# A minibinder for a tryptophan-bearing site on a Teladorsagia protein

A tryptophan, the bulkiest amino acid, marked one side of the binding site, where it shared a helix with a histidine and a cysteine. The rest of the site ran across neighboring helices, strands and loops. The target was a polysaccharide biosynthesis domain-containing protein from Teladorsagia circumcincta, or possibly one domain of it, and the binder was a three-helix minibinder of 69 residues. Every complex described here was a model, and every binding outcome was a prediction drawn from those models.

Target sequence: MNLLMCCDTRVLRLNKLQDVIHASFRNTFPDLDVHKVTEVELKHGGMKEKWHDFCESFKEVVEDYSLGTLMRIEACKGYSEENTVVVPKIIYLAVEIARNVEGINEKLKAEYSEDHRKNGAQL

Starting binder: QSSGLSAERREALKELAAYIKPMFKMLRRSDDGKSPEALWRKFKDIFREIARENGFSPKDIMEVLFFDN

Predicted starting complex, target first:
Amino acid sequence: MNLLMCCDTRVLRLNKLQDVIHASFRNTFPDLDVHKVTEVELKHGGMKEKWHDFCESFKEVVEDYSLGTLMRIEACKGYSEENTVVVPKIIYLAVEIARNVEGINEKLKAEYSEDHRKNGAQL
Amino acid sequence: QSSGLSAERREALKELAAYIKPMFKMLRRSDDGKSPEALWRKFKDIFREIARENGFSPKDIMEVLFFDN
């Protein structure tokens, strides 16, 4: 049994695949709003071509990268017919990883700011 | 875009998806209280197998149904 030797991908076999996906996603889409991802964010204004290249860069890395996967459009709403779209698995992973990682950071910033507001705001 | 599927084959895949998609959508609506993503995972395997039997790979599905509009 041979591991893949076609490129130097040892970092891609680590438990850090999520970190690699997130870094590649933000390098490709530095300003994409992950809280609401619509057809505009997926297909308009050259986004379709950028997403296609992004997906293809993971073709040898993510098992079933192209497989249709149900993704929520708005992160703050649940799964419903109106709040879902079918996307390639790699797009789903990139968006959901970013929602998770960046949402945790925003919660920590909000909690810190609220704590400072309560402590410093004497009426 | 460089897939090699003919225009006829691209249309056949779109027609297959249009035939099967309403069945998955109807079943999802009837499955209140269960995870829609779990239901989708179950039915995506059915669609993938049917597509494979008709000579379409998962990459063909992505190229035609998501990127080709």

Each variant carried replacements in the binder and was compared with the current lead, the best design up to that point.

## The target's strands and the loops beside them

The first variant combined R28L in helix 1 with W40N in helix 2. Binder R28 had rested against target E81, while W40 had covered G68, T69, L70 and V86 and hydrogen-bonded to the G68 backbone. The pair was predicted to boost binding and became the current lead.

L28 now touched target T84, and N40 lay against L70 and hydrogen-bonded to its backbone. Binder L39 gained contact with target L70 and Y79, and F43 with G68, although E37 left Y79. Removing the large indole may have let helix 2 settle differently on the strand, but neither replacement was tested alone.

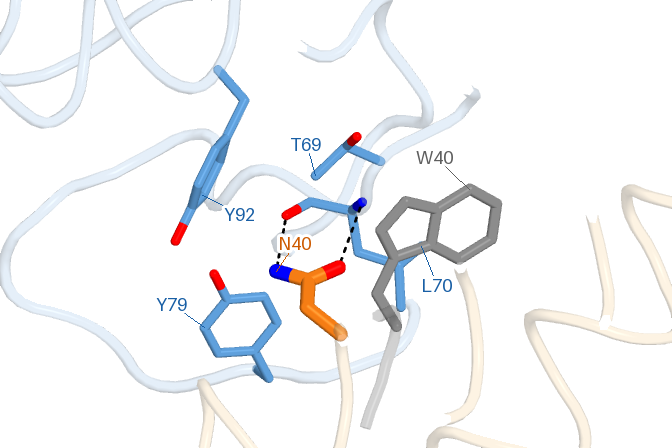
W40N near target T69, L70, Y79 and Y92, with the old side chain gray, the new one orange and target residues blue. Dashes in these pictures mark polar contacts in a single prediction; the discussion ignores those that don't recur across predictions.

Next came F47K in helix 2 and P58N in helix 3. Binder F47 had lain against target L67 and G68, and P58 against L67. Predicted affinity rose, and both replacements were carried forward.

K47 found no steady partner, whereas N58 touched target S66 as well as L67. Binder M62 shifted from G68, V86 and V87 toward Y65 and S66, and E63 came against H52. Exchanging a rigid proline for asparagine may have helped helix 3 fit along the loop, though the two effects could not be separated.

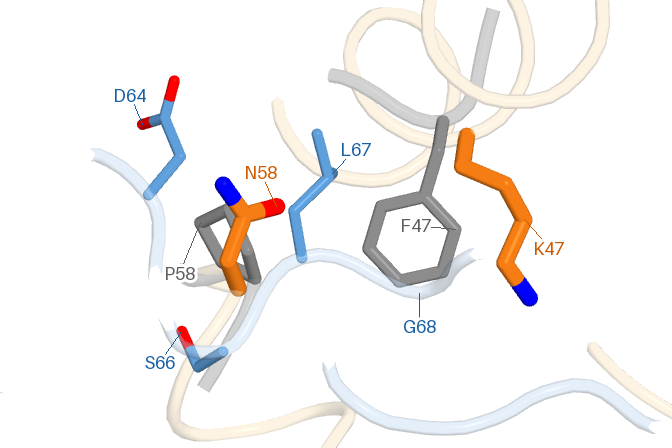
P58N and F47K beside target D64, S66, L67 and G68.

## From the D64 loop to the W51 helix

R48E and F67N altered two separate contacts. Binder R48, in helix 2, had formed a salt bridge with target D64 and leaned on L67. F67, in helix 3, had nestled among target K48, W51, H52 and C55, with a backbone hydrogen bond to K48. Computed binding went down sharply, and the current lead was kept.

The model could not place this variant reliably, so its contacts were unknown. Glutamate would have put a negative charge near D64, and asparagine would have offered little of the ring's nonpolar surface. Either could have accounted for the loss.

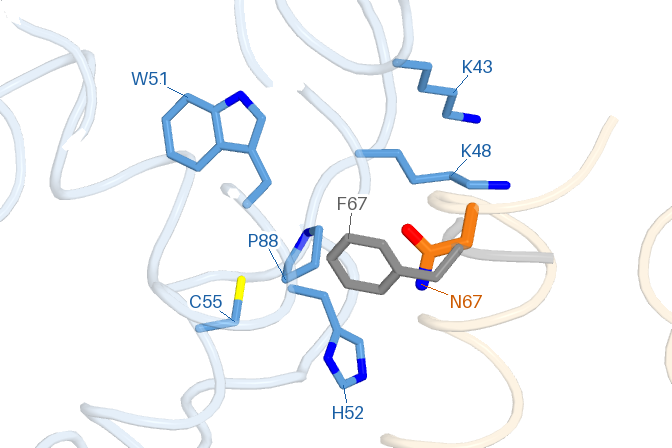
F67N with target K43, K48, W51, H52, C55 and P88.

K44Q was made on its own, at a helix 2 lysine that had touched target L67 and T69. Predicted binding was improved, making this the current lead.

Q44 kept the L67 contact and added a hydrogen bond to T69. A neutral amide can donate or accept such a bond, which probably suited the threonine better than a long, charged lysine did.

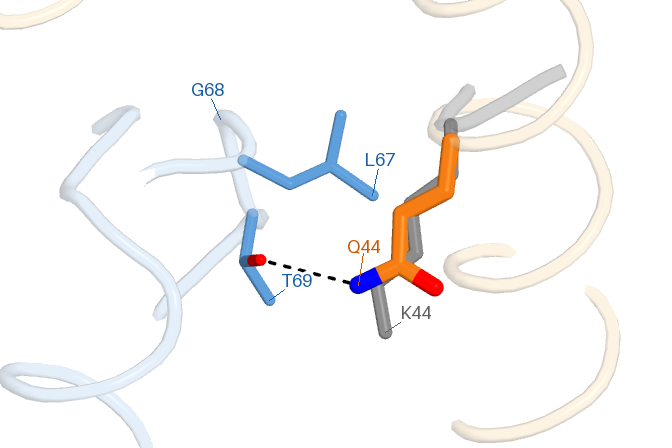
K44Q next to target L67, G68 and T69.

The following variant paired K47Y with K59S. Binder K47 had only grazed target L67, G68 and V86. Binder K59, in helix 3, had made a salt bridge with target E56 and a backbone hydrogen bond to S66. Together the replacements were expected to hurt binding, and the pair was set aside.

Y47 settled on L67 and G68, and S59 hydrogen-bonded to Y65 and S66 but had no salt bridge. Binder F24 reached target L70 and V86, and L28 reached Y79, while N58 lost S66 and M62 lost Y65 and S66. This mixture of gains and losses did not reveal a clear cause.

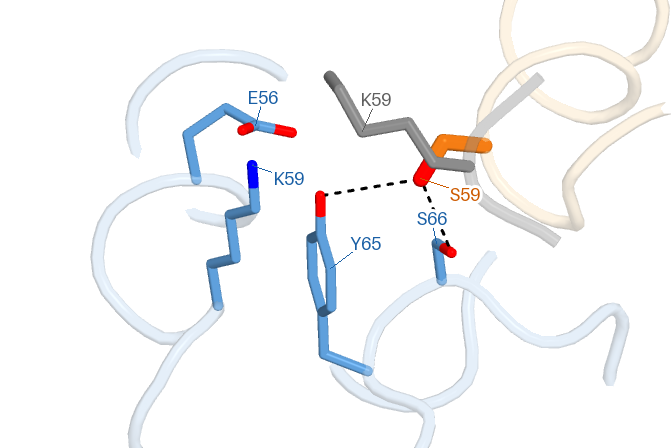
Binder replacement K59S with the target's E56, K59, Y65 and S66.

M62Q and F67D both fell in helix 3. Binder M62 had rested on target Y65, S66 and P88, and F67 had occupied its place by W51 and H52. Predicted affinity fell steeply, so neither was adopted.

No dependable bound arrangement emerged. Both replacements made nonpolar side chains polar, and an aspartate would be especially costly to strip of water beside a tryptophan. That was a plausible explanation, although the blame could not be divided.

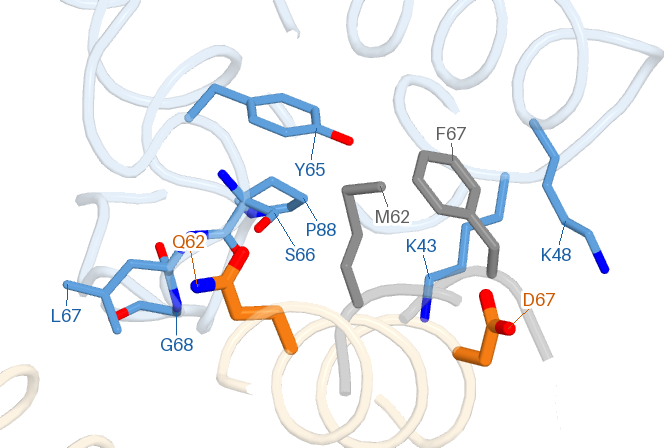
M62Q and F67D among target K43, K48, Y65, S66, L67, G68 and P88.

D45K reversed the charge of a helix 2 residue that had no lasting contact with the target. Predicted binding was essentially unchanged, and the current lead stayed. K45 found no partner either, suggesting that charge mattered little at this position.

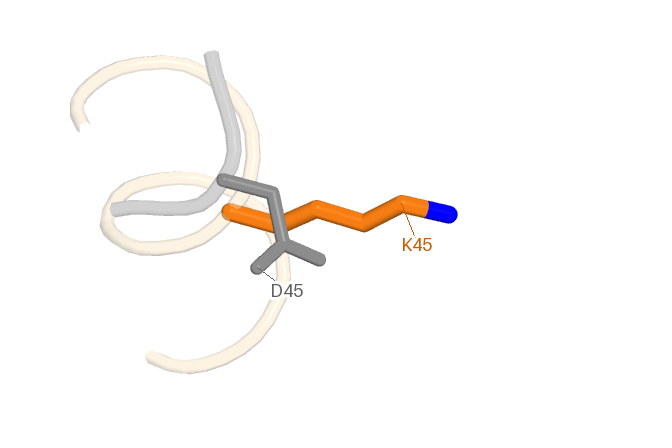
D45K, with no target residue near enough to be drawn.

Another helix 3 variant joined N58H to F67Y. Binder N58 had touched target S66 and L67, and F67 had contacted K48, W51, H52 and C55. The combination was predicted to diminish binding greatly and was dropped.

Its position on the target was too uncertain for contacts to be read. Histidine may have crowded the loop, or the tyrosine hydroxyl may have fitted poorly near W51.

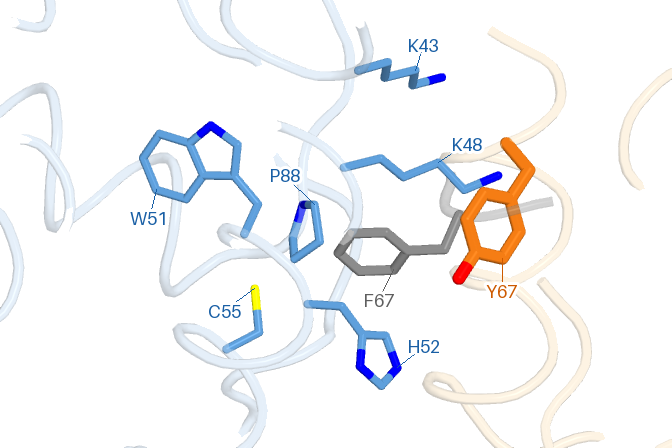
F67Y beside target K43, K48, W51, H52, C55 and P88.

## Helix 1 and the contacts around target L67

M26R was tried with N58P, which restored the original proline. Binder M26, in helix 1, had made no steady target contact, while N58 had lain against target S66 and L67. Computed binding dropped by a large margin, leaving the current lead in place.

R26 stayed clear of the target, and P58 touched only L67. The loss agreed with the earlier gain when this proline was removed, hinting that asparagine fitted the loop better. An indirect effect of R26 remained possible.

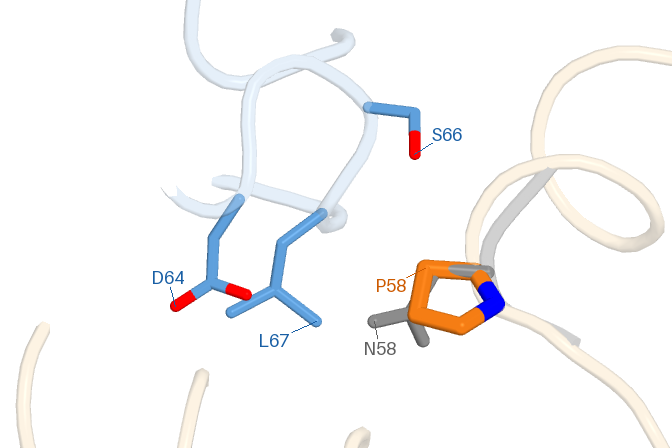
N58P near target D64, S66 and L67.

P22R was then combined with K47Y. Binder P22, in helix 1, had lacked a steady target partner, and K47 had merely brushed L67, G68 and V86. Predicted affinity went up, and this variant took over as the current lead.

R22 remained off the interface, while Y47 lay on target L67 and G68. Binder F24 gained L70, T84 and V86, as N58 lost S66 and M62 lost Y65 and S66. A flat ring can lie close to glycine, and removing a proline may have steadied helix 1. Since K47Y had also appeared in a variant predicted to bind less well, the ring could not simply be given the credit.

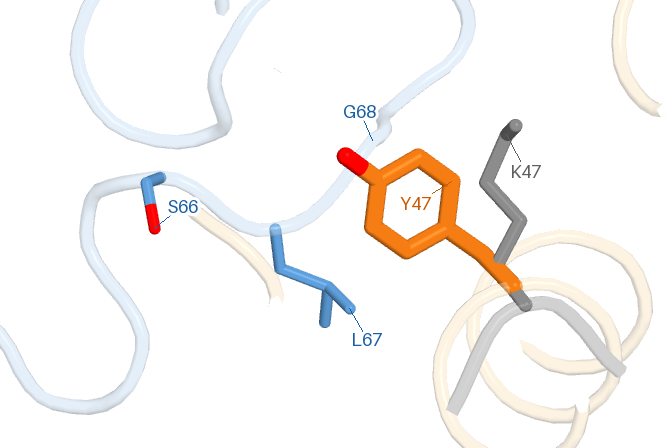
K47Y against target S66, L67 and G68.

M26K and S30E added charges to helix 1, at positions where neither old residue had held a target contact. The computed outcome was about the same, and they were not retained. Neither new side chain engaged the target. This tolerance of lysine at position 26 made proline the likelier culprit in the M26R and N58P variant, without proving it.

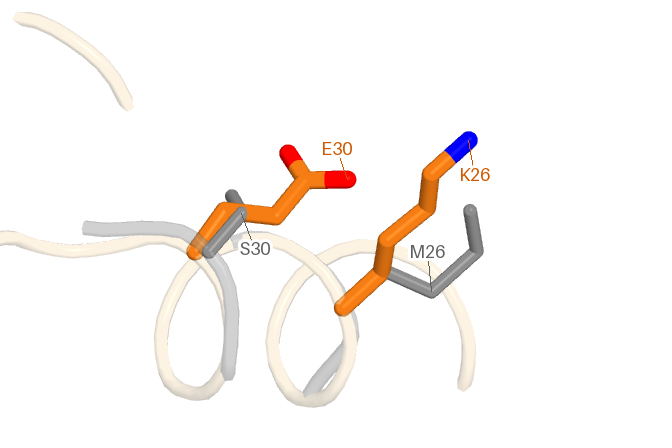
M26K and S30E, with no target residue close enough to show.

## Helix 3 and its neighbors

F67Y was next examined alone. In the current lead, binder F67 had touched target W51, H52 and P88 and made its backbone hydrogen bond to K48. Predicted binding was reduced, so phenylalanine stayed.

Y67 kept that bond and touched K48, H52 and P88, but lost W51. Binder E63 also no longer sat near the like-charged target E56, yet any relief was insufficient. The added hydroxyl probably disturbed the ring's fit against the tryptophan. All the replacements tried here were consistent with a preference for a wholly nonpolar ring.

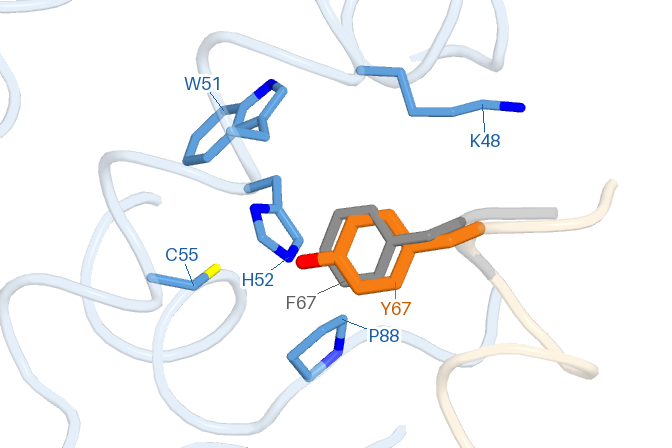
F67Y with target K48, W51, H52, C55 and P88.

F66Q changed the adjacent ring. Binder F66 had sat among target L42, K43, V87, P88 and I91, with a backbone hydrogen bond to K43. Computed binding went down heavily, and the replacement was discarded.

Q66 hydrogen-bonded to the L42 backbone but otherwise kept only P88. The new bond apparently could not repay the loss of a ring buried among nonpolar side chains.

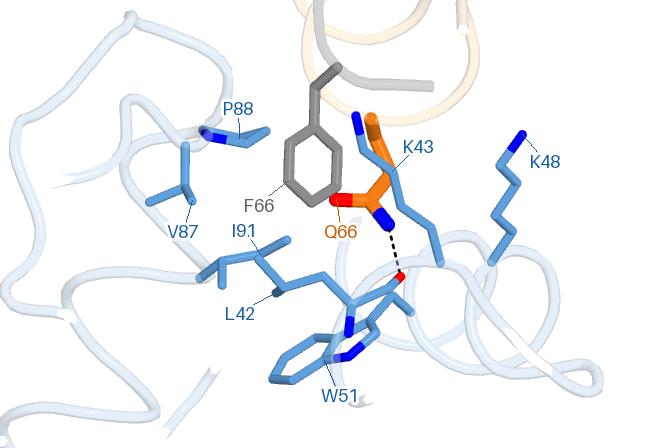
F66Q amid target L42, K43, K48, W51, V87, P88 and I91.

R48V and E63Q each removed a charge. Binder R48 had paired with target D64 and touched L67, while E63 had hydrogen-bonded to H52 despite lying near E56. Predicted affinity fell, and the current lead stood.

V48 kept L67 without the salt bridge, Q63 had no steady contact, and binder K59 lost its backbone bond to target S66. The lost polar contacts probably outweighed any reduced repulsion from E56, though each replacement's share was unknown.

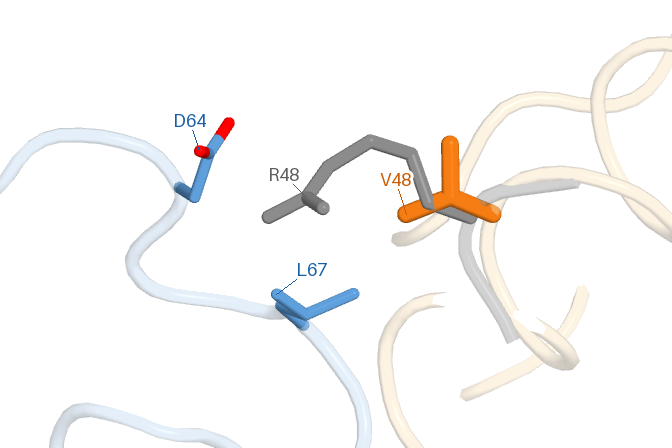
R48V beside target D64 and L67.

F24V and M62V shrank two nonpolar residues. Binder F24, in helix 1, had covered target L70, T84 and V86, and M62 had touched V87 and P88. Predicted binding held roughly level, and the variant was not carried forward.

V24 retained only L70 and V62 only P88, while binder N40 gained a hydrogen bond to target Y79. Either the lost packing contributed little or the new bond offset it.

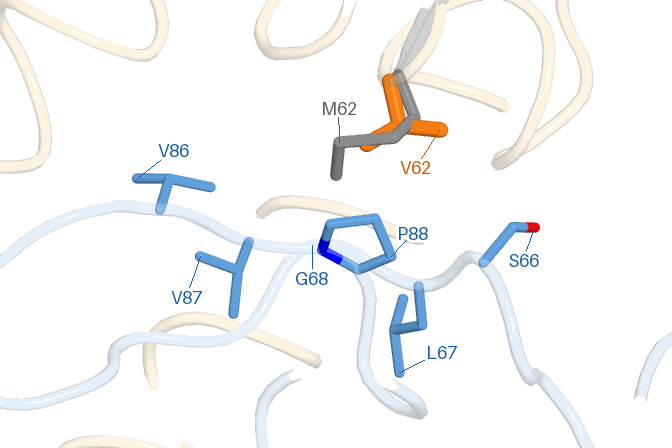
M62V near target S66, L67, G68, V86, V87 and P88.

F24A was paired with K59S. Binder F24 had rested on target L70, T84 and V86, and K59 had bridged to E56 and made a backbone hydrogen bond to S66. These replacements were expected to help binding, and both were kept.

A24 scarcely reached L70 and V86. S59 gave up the salt bridge but kept the backbone bond and added a side-chain hydrogen bond to S66. Smaller residues may have let the helices seat more comfortably, but the contacts did not fully explain the gain. K47Y and K59S, earlier predicted to hurt as a pair, now coexisted in the current lead, so their effect seemed to depend on the surrounding sequence.

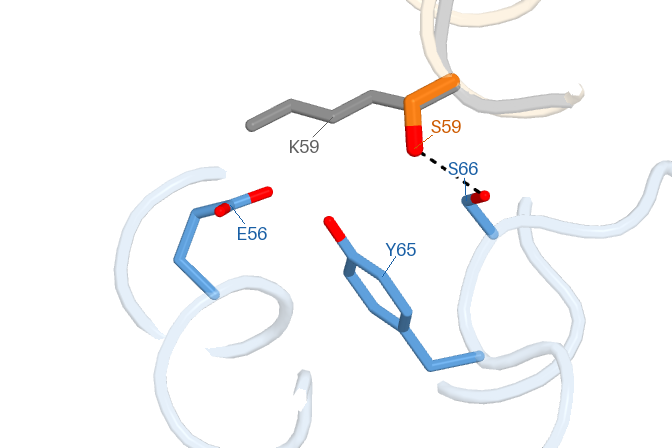
K59S with target E56, Y65 and S66.

## The whole interface

That last variant was the best overall, with a confidently modeled interface and predicted binding far better than the start. It carried P22R, F24A, R28L, W40N, K44Q, F47Y, P58N and K59S.

Final binder: QSSGLSAERREALKELAAYIKRMAKMLLRSDDGKSPEALNRKFQDIYREIARENGFSNSDIMEVLFFDN

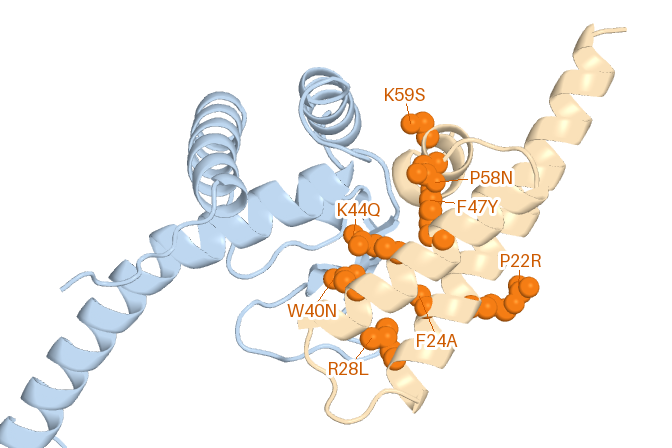
The final complex, with the target pale blue, the binder pale orange and side chains that differ from the start shown as orange spheres.

The predictions most clearly favored phenylalanine at binder positions 66 and 67, the first among target L42, V87, P88 and I91 and the second against W51 and H52. Along the strand, they favored glutamine at binder 44 for its hydrogen bond to target T69. The best model also placed binder L28, L39, F43 and Y47 over the surface running from target L67 through L70 to Y79, with N40 bonded to the L70 backbone.

On evidence from paired replacements, the predictions also favored keeping binder R48 opposite target D64, E63 by H52 and N58 against L67. Small residues were accepted at binder 24 and, in the right background, at 59, while added or reversed charges at 26, 30 and 45 made little difference. The models argued against proline at 58, against giving up the charged contacts at 48 and 63 together, and above all against polar replacements for the rings at 66 and 67.